The target was the archaeal flavin prenyltransferase UbiX.

Target sequence: MDIMRILVVISGASGLEYGKRLVEEMKKMRIDMKVVVSSGAKKVAEAENTELPKADYQENDFSCPYASGSNPPDAVVIIPCSLKTLGEIANGVGNSLITRASEVALKERKKLILVVRETPYSLITIRNMESVTLAGGVILPATPGFYGKPKTVEDMIDFVVARVLDQLAIRHDLSKRWKG

Starting minibinder sequence: SRARELLRQLEEMVENGADYDEFFEVSWELMMTVNSAEVMRLLLRLMIAVYEGDYERAEEIIDEIWEELS

This is the structural model for those sequences.
């Protein structure tokens, strides 16, 4: 069985619960993951009285092996991804572990998944999303548009997390809960 | 399929000049419905074309999405 190595990043946007749920599910699956929490995510968590997963690395900690092209992770997942982080990645700017690992993922042709919440988007945001997709990244919207007709907030969160796991090609049973 | 149904809605909106907010909401629902990176990329380009008022380009992109879904 292949051991996937995943960097999970929780950045400063509404929807921190998506990141928490993904981390919880990956722990259950025994996936080899490392967690980074941005300073923006800490501010959002404080404002929302939300607990965050324990971080394995701080956002300025370049000792993380995934900051190097010689030892890339199999995937970087940013969930939720702030519009600031999206813009930095799309334009090749920023000096954090988050932006560095994302660039390494794109350069080494590894998976980069950005879970973006918030509508309506400005044209600038849509162009940043397009730039990331042209570079090989994947944009997953976490916006309400409920094909599966979720009945609870937890159903919405599970739907998005299931979509992330699908993009990672990780087997899971979250979709069965939706069929309900 | 739901993806095809949503795409028909987007096509009608392009033809009839529907509200941008509604167009983007339907576009996001379609992005959540599909697993194809190519369709997701095309949807982002479609939103840009509609925002810019380039409806000829929007129709071309819709045709490309139809091919990807077939």
């Amino acid at each position: 069985m292949d051991i996937m190595r995943i960097l999970v990043v929780i950045s400063g946007a509404s929807g921190l619960e998506y990141g928490k749920r993904l981390v919880e599910e990956m722990k259950k699956m025994r996936i080899d993951m490392k967690v980074v929490v941005s300073s923006g995510a800490k501010k959002v968590a404080e404002a929302e009285n939300t607990e965050l997963p324990k971080a394995d690395y701080q956002e300025n900690d370049f000792s993380c092996p995934y900051a190097s092209g010689s030892n890339p992770p199999d995937a970087v997942v940013i969930i939720p991804c702030s519009l600031k982080t999206l813009g930095e990645i799309a334009n090749g700017v920023g000096n954090s572990l988050i932006t560095r690992a994302s660039e390494v993922a794109l350069k080494e042709r590894k998976k980069l998944i950005l879970v973006v919440r918030e509508t309506p988007y400005s044209l600038i945001t849509i162009r940043n999303m397009e730039s990331v997709t042209l570079a090989g990244g994947v944009i997953l919207p976490a916006t309400p548009g409920f094909y599966g007709k979720p009945k609870t907030v937890e159903d919405m969160i599970d739907f998005v997390v299931a979509r992330v796991l699908d993009q990672l090609a990780i087997r899971h049973d979250l979709s069965k809960r939706w069929k309900g | 399929s739901r993806a095809r149904e949503l795409l028909r809605q987007l096509e009608e909106m392009v033809e009839n000049g529907a509200d941008y907010d509604e167009f983007f909401e339907v576009s996001w629902e379609l992005m959540m419905t599909v697993n194809s990176a190519e369709v997701m990329r095309l949807l982002l380009r479609l939103m840009i074309a509609v925002y810019e008022g380039d409806y000829e380009r929007a129709e071309e992109i819709i045709d490309e999405i139809w091919e990807e879904l077939s």

Every structure and binding outcome described here was computed, not measured.

## Mutant 1: E29S and A37N

Relative to the starting design, E29S with A37N was predicted to benefit binding. In binder helix 2, E29 had rested against target Y147, whereas the smaller serine lay against F146. In helix 3, A37 had made no lasting contact, but the asparagine amide hydrogen-bonded to target Q167. That bond may have helped, although neither mutation was tried alone. Both were carried forward.

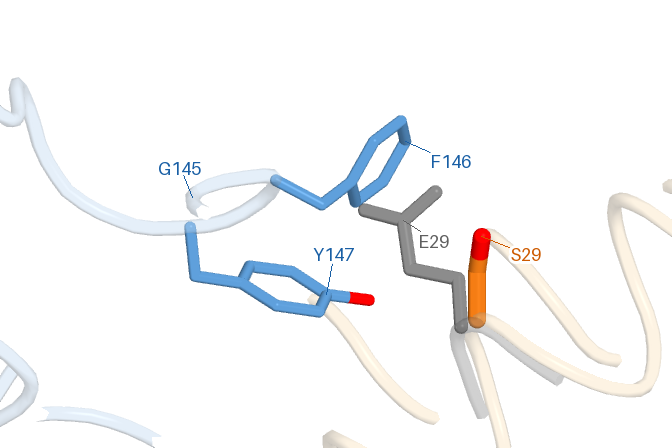
E29S is shown with target G145, F146 and Y147, the old side chain in gray, the new in orange and the target residues in blue. Here and below, any dashes link polar atoms that lie close in one sampled model; the description keeps to bonds found in a majority of the models.

## Mutant 2: N37Q and Y51M

For N37Q with Y51M, the model indicated essentially unaltered binding. The longer Q37 exchanged the hydrogen bond to target Q167 for packing against V138. Binder Y51 had touched only target L123, while the flexible methionine also reached S122 and I126. Added packing perhaps offset lost hydrogen bonding, and neither mutation was kept.

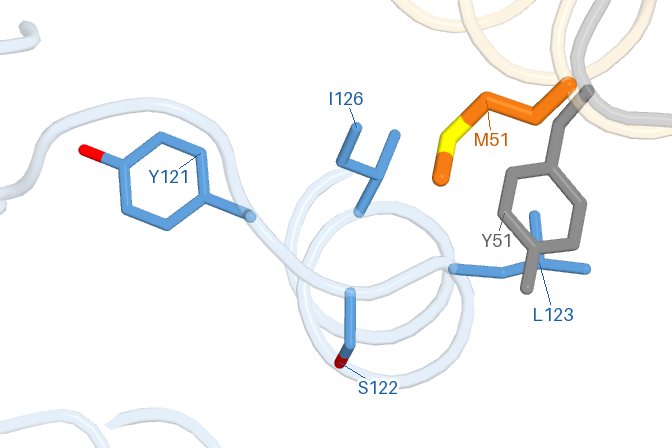
Y51M is shown with target Y121, S122, L123 and I126.

## Mutant 3: V34H and Y51E

If tested, V34H with Y51E was expected to fall behind the best design so far. The backbone of binder loop residue V34 had hydrogen-bonded to target R163, which the histidine merely grazed. Bonds from binder M31 to target R163 and binder N37 to target Q167 also disappeared. E51 still met target L123, but set a charge beside a nonpolar side chain. Either mutation could have been responsible, and both were dropped.

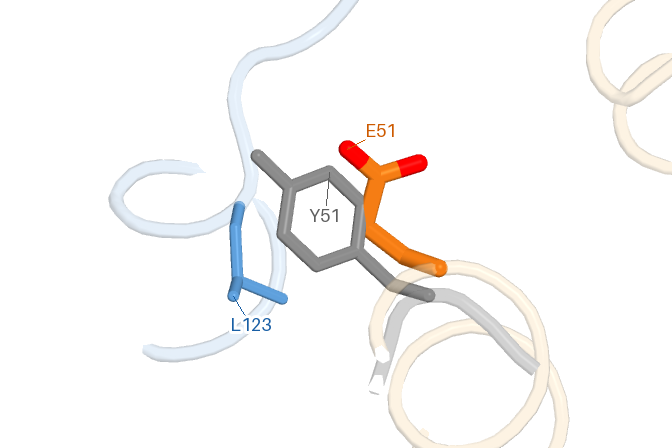
Y51E is shown with target L123.

## Mutant 4: E25V and M32R

The predicted effect of E25V with M32R on affinity was strongly detrimental. Binder position 25 had no stable contact with either side chain. M32, also in helix 2, had nestled against target P141 and F159. Arginine kept P141, reached T143 and P144 and hydrogen-bonded to the T143 backbone, but lost F159. A positive charge probably suited this nonpolar patch near target R163 poorly. The pair was discarded.

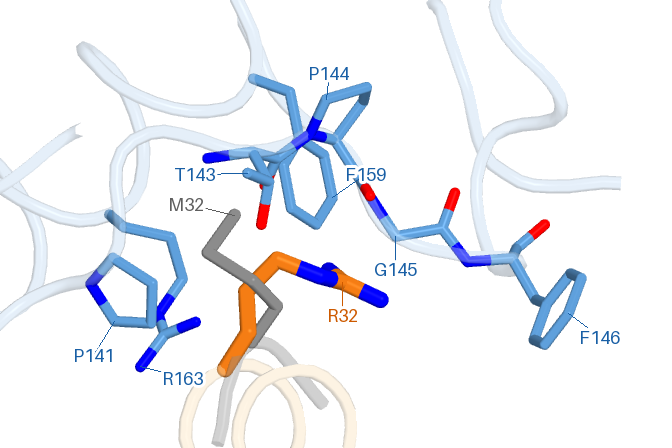
M32R is shown with target P141, T143, P144, G145, F146, F159 and R163.

## Mutant 5: L6W

With L6W, the modelled interface was better than that of the best design so far. L6, in binder helix 1, had no regular partner, and the larger tryptophan only brushed target G148. Elsewhere, binder D21 gained packing against target Y121 and binder E25 a hydrogen bond to target T119, while other contacts lapsed. The benefit may therefore have been indirect. L6W was retained.

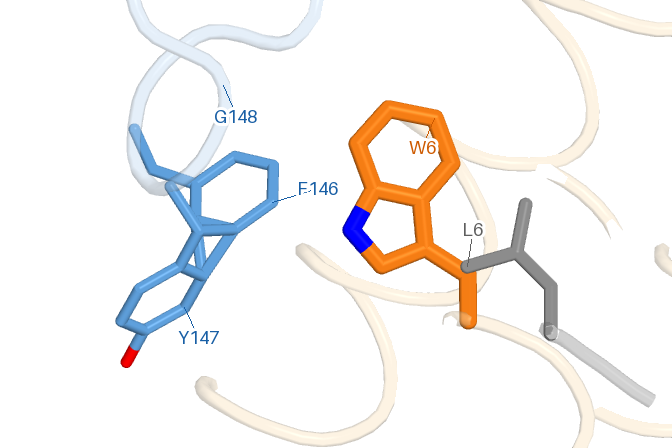
L6W is shown with target F146, Y147 and G148.

## Mutant 6: R41A and I65L

Once the binder acquired R41A and I65L, the complex was predicted to be more stable. R41, in helix 3, had leaned on target T133, whereas alanine only skimmed T133 and L134. One helical turn away, binder N37 gained packing against target T133 and hydrogen bonds to the T133 and G136 backbones. Removing the bulky arginine plausibly let the asparagine settle in. Binder position 65, in helix 4, stayed out of the interface. Both mutations were carried forward.

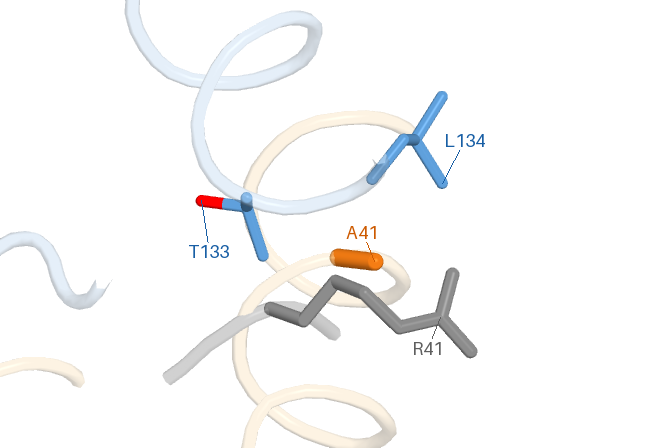
R41A is shown with target T133 and L134.

## Mutant 7: E15D and Y51M

Relative to the best design so far, E15D with Y51M was predicted to be neutral for binding. Neither acid at binder position 15 engaged the target. M51 kept target L123 and added I126, but binder F24 lost its hold on target Y121 and I126. The packing seemed to have been redistributed without net gain, and neither mutation was adopted.

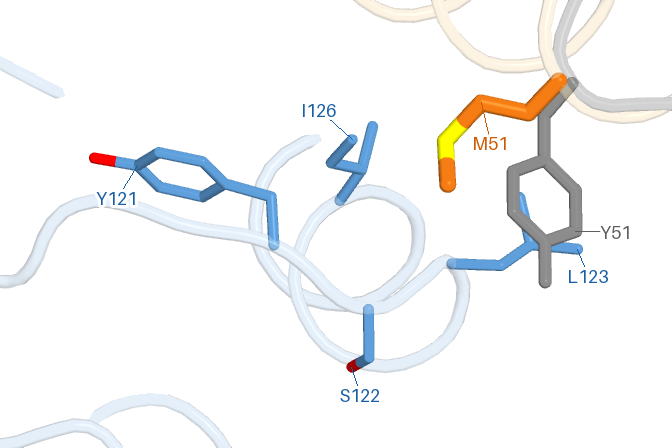
Y51M is shown with target Y121, S122, L123 and I126.

## Mutant 8: F24T and N37T

For F24T with N37T, the model indicated impaired binding. The ring of F24, in binder helix 2, had covered target Y121 and I126, and the small threonine held neither. Binder N37 had hydrogen-bonded to the backbones of target T133, G136 and G137, whereas T37 made only glancing contacts. Since mutant 7 had shed the same F24 contacts without net cost, the lost hydrogen bonds may have mattered more. Both mutations were rejected.

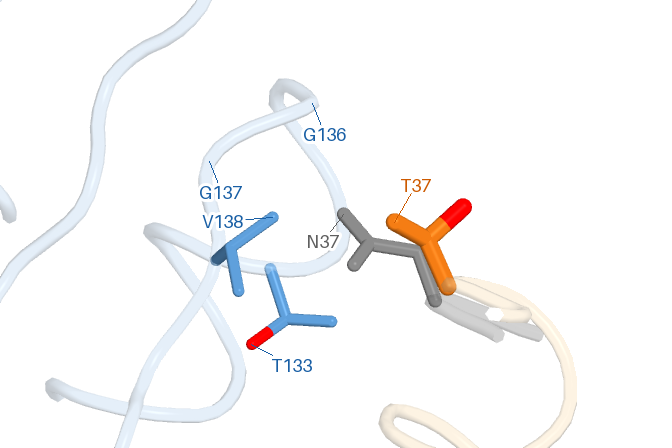
N37T is shown with target T133, G136, G137 and V138.

## Mutant 9: I48N

In a test, I48N was expected to come out far behind the best design so far. From binder helix 3, I48 had packed against target L123, I126 and R127. Asparagine lost R127, and neighbouring binder M47 lost target I126. The amide remained against the target's L123 and I126, whose side chains cannot replace hydrogen bonds to water, a likely reason for so large a penalty. Isoleucine stayed.

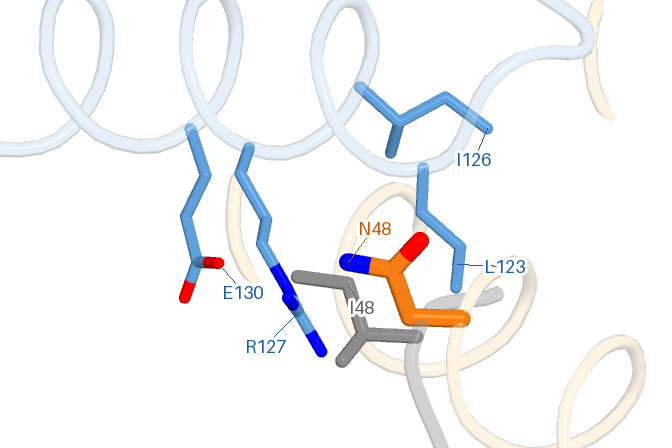
I48N is shown with target L123, I126, R127 and E130.

## Mutant 10: A41R

The computed effect of A41R on affinity was detrimental. The restored arginine pressed more closely on target T133 and L134 than alanine had. However, binder N37 and M40 lost their packing against target T133, and N37 its bond to the target G136 backbone. This reversal isolated position 41, supporting the inference that alanine helped by leaving room for its neighbours. Alanine was kept.

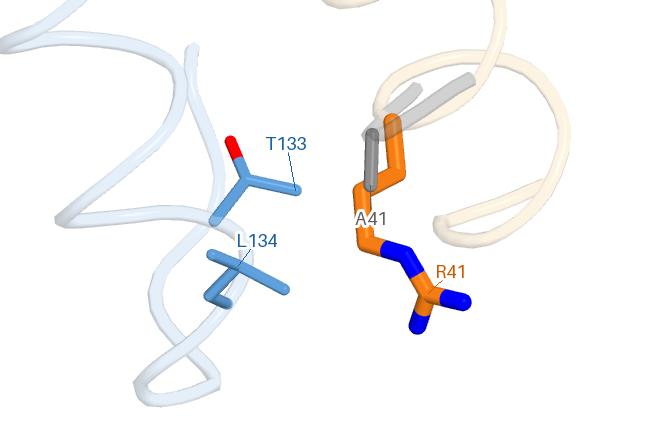
A41R is shown with target T133 and L134.

## Mutant 11: E25L and E52K

With E25L and E52K, the modelled interface was worse than that of the best design so far. Binder position 25 lacked a persistent contact before and after. E52, in binder helix 3, had formed a salt bridge with target R127, and lysine placed a like charge beside that arginine. Repulsion was the likeliest explanation, though the mutations were not separated. Neither was retained.

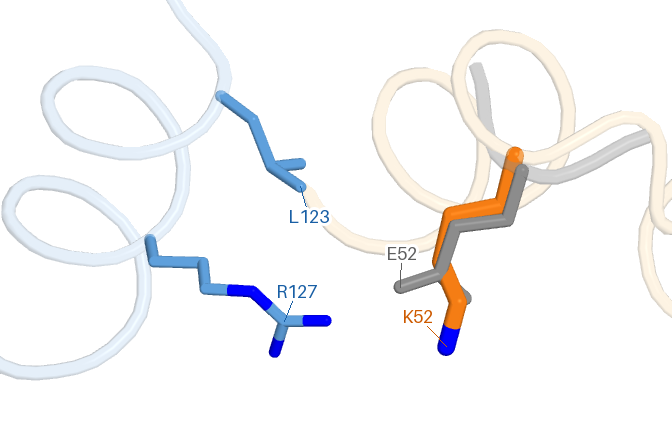
E52K is shown with target L123 and R127.

## Mutant 12: R2Q and M47L

With R2Q and M47L in the binder, the complex was predicted to be about as stable as before. In helix 1, glutamine gave up the contact R2 had made with target Y147. In helix 3, leucine took over methionine's nonpolar packing against target I126. The first contact appeared dispensable and the second adaptable, but neither mutation was carried forward.

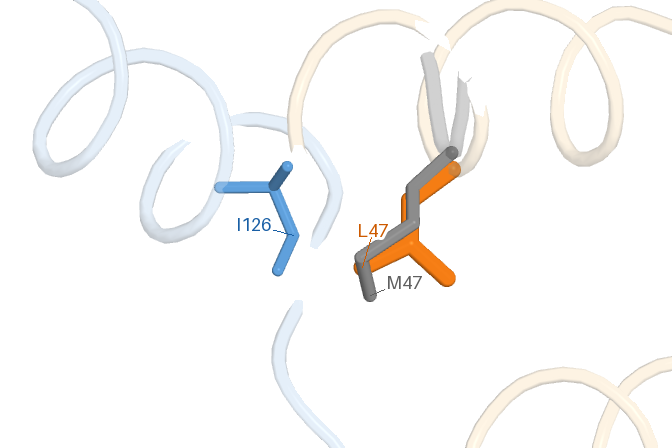
M47L is shown with target I126.

## Mutant 13: W6L and S27N

Against the best design so far, W6L with S27N was expected to be neutral for binding. Binder W6 by now lay against target Y147, and leucine lost that contact. Binder position 27 engaged the target in neither form. The contacts did not explain why undoing an earlier gain cost so little, and compensation by S27N could not be excluded. W6 and S27 remained.

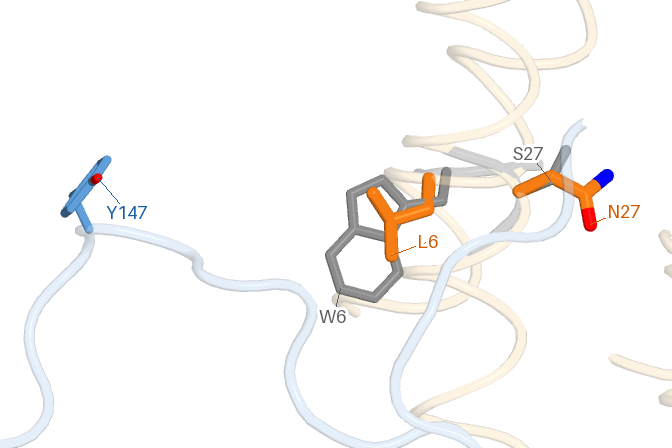
W6L and S27N are shown with target Y147.

## Mutant 14: L44I and Y51F

Modelling of L44I with Y51F pointed to impaired binding. In binder helix 3, I44 kept leucine's contacts with target M129 and E130 and added T133. F51 kept target L123 and added S122. No lost contact accounted for the decline, though isoleucine's branching near the backbone or the missing tyrosine hydroxyl might have contributed. Both mutations were dropped.

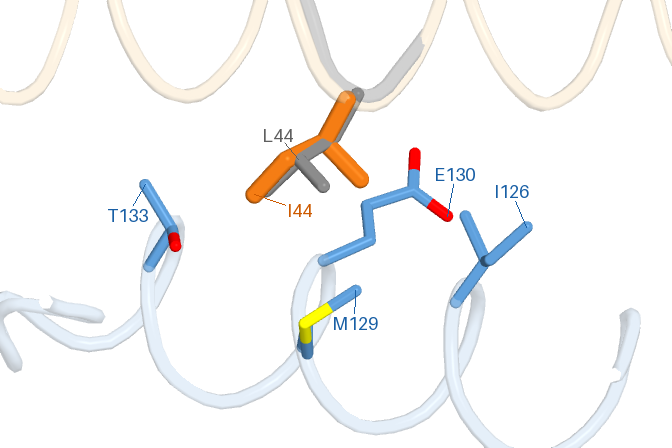
L44I is shown with target I126, M129, E130 and T133.

## Mutant 15: M32Q and N37H

If tested, M32Q with N37H was expected to trail the best design so far by a wide margin. Q32 retained most of methionine's contacts and hydrogen-bonded to the target P141 backbone, but lost T143 and put a polar amide against F159. H37 kept the bonds to the target T133 and G137 backbones but lost G136. The resemblance to mutant 4 suggested that polarity at binder position 32 was costly, although neither mutant isolated it. The pair was discarded.

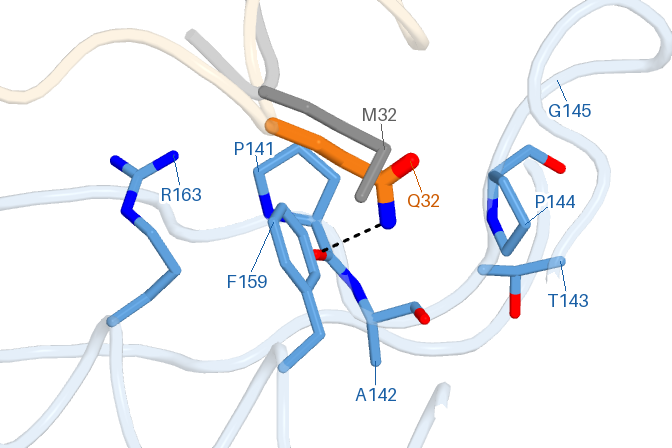
M32Q is shown with target P141, A142, T143, P144, G145, F159 and R163.

## The final design

The overall best design was mutant 6, carrying L6W, E29S, A37N, R41A and I65L. It was predicted to bind far better than the starting design, and its interface was modelled with confidence.

Final sequence: SRAREWLRQLEEMVENGADYDEFFEVSWSLMMTVNSNEVMALLLRLMIAVYEGDYERAEEIIDELWEELS

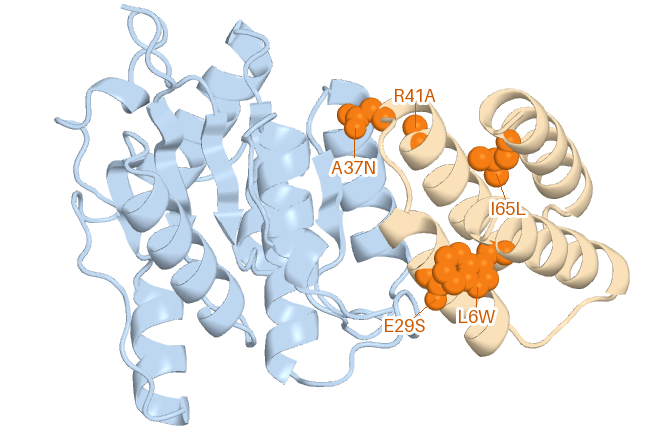
The final complex is shown with the target in pale blue, the binder in pale orange and the side chains that differ from the start as orange spheres.

The predictions favored nonpolar binder side chains on two target patches: I48 against L123 and I126 and, less certainly, M32 against P141 and F159. Binder F24, W28, M31, L44, M47 and Y51 extended this packing, with leucine apparently tolerated at 47 and methionine at 51. Tryptophan at binder position 6 helped initially but was not clearly needed later.

Around this packing, the predictions favored asparagine at binder position 37 to bond with the target backbone, a small residue at 41 to give it room, and an acid at 52 opposite target R127. The final design also kept binder R45 paired with target E130, and hydrogen bonds from binder M32, V34 and N35 to target R163. The models argued against a polar residue at binder position 48 and a bulky arginine at 41 and, on the evidence of paired mutations, against polarity at 32 and a positive charge at 52.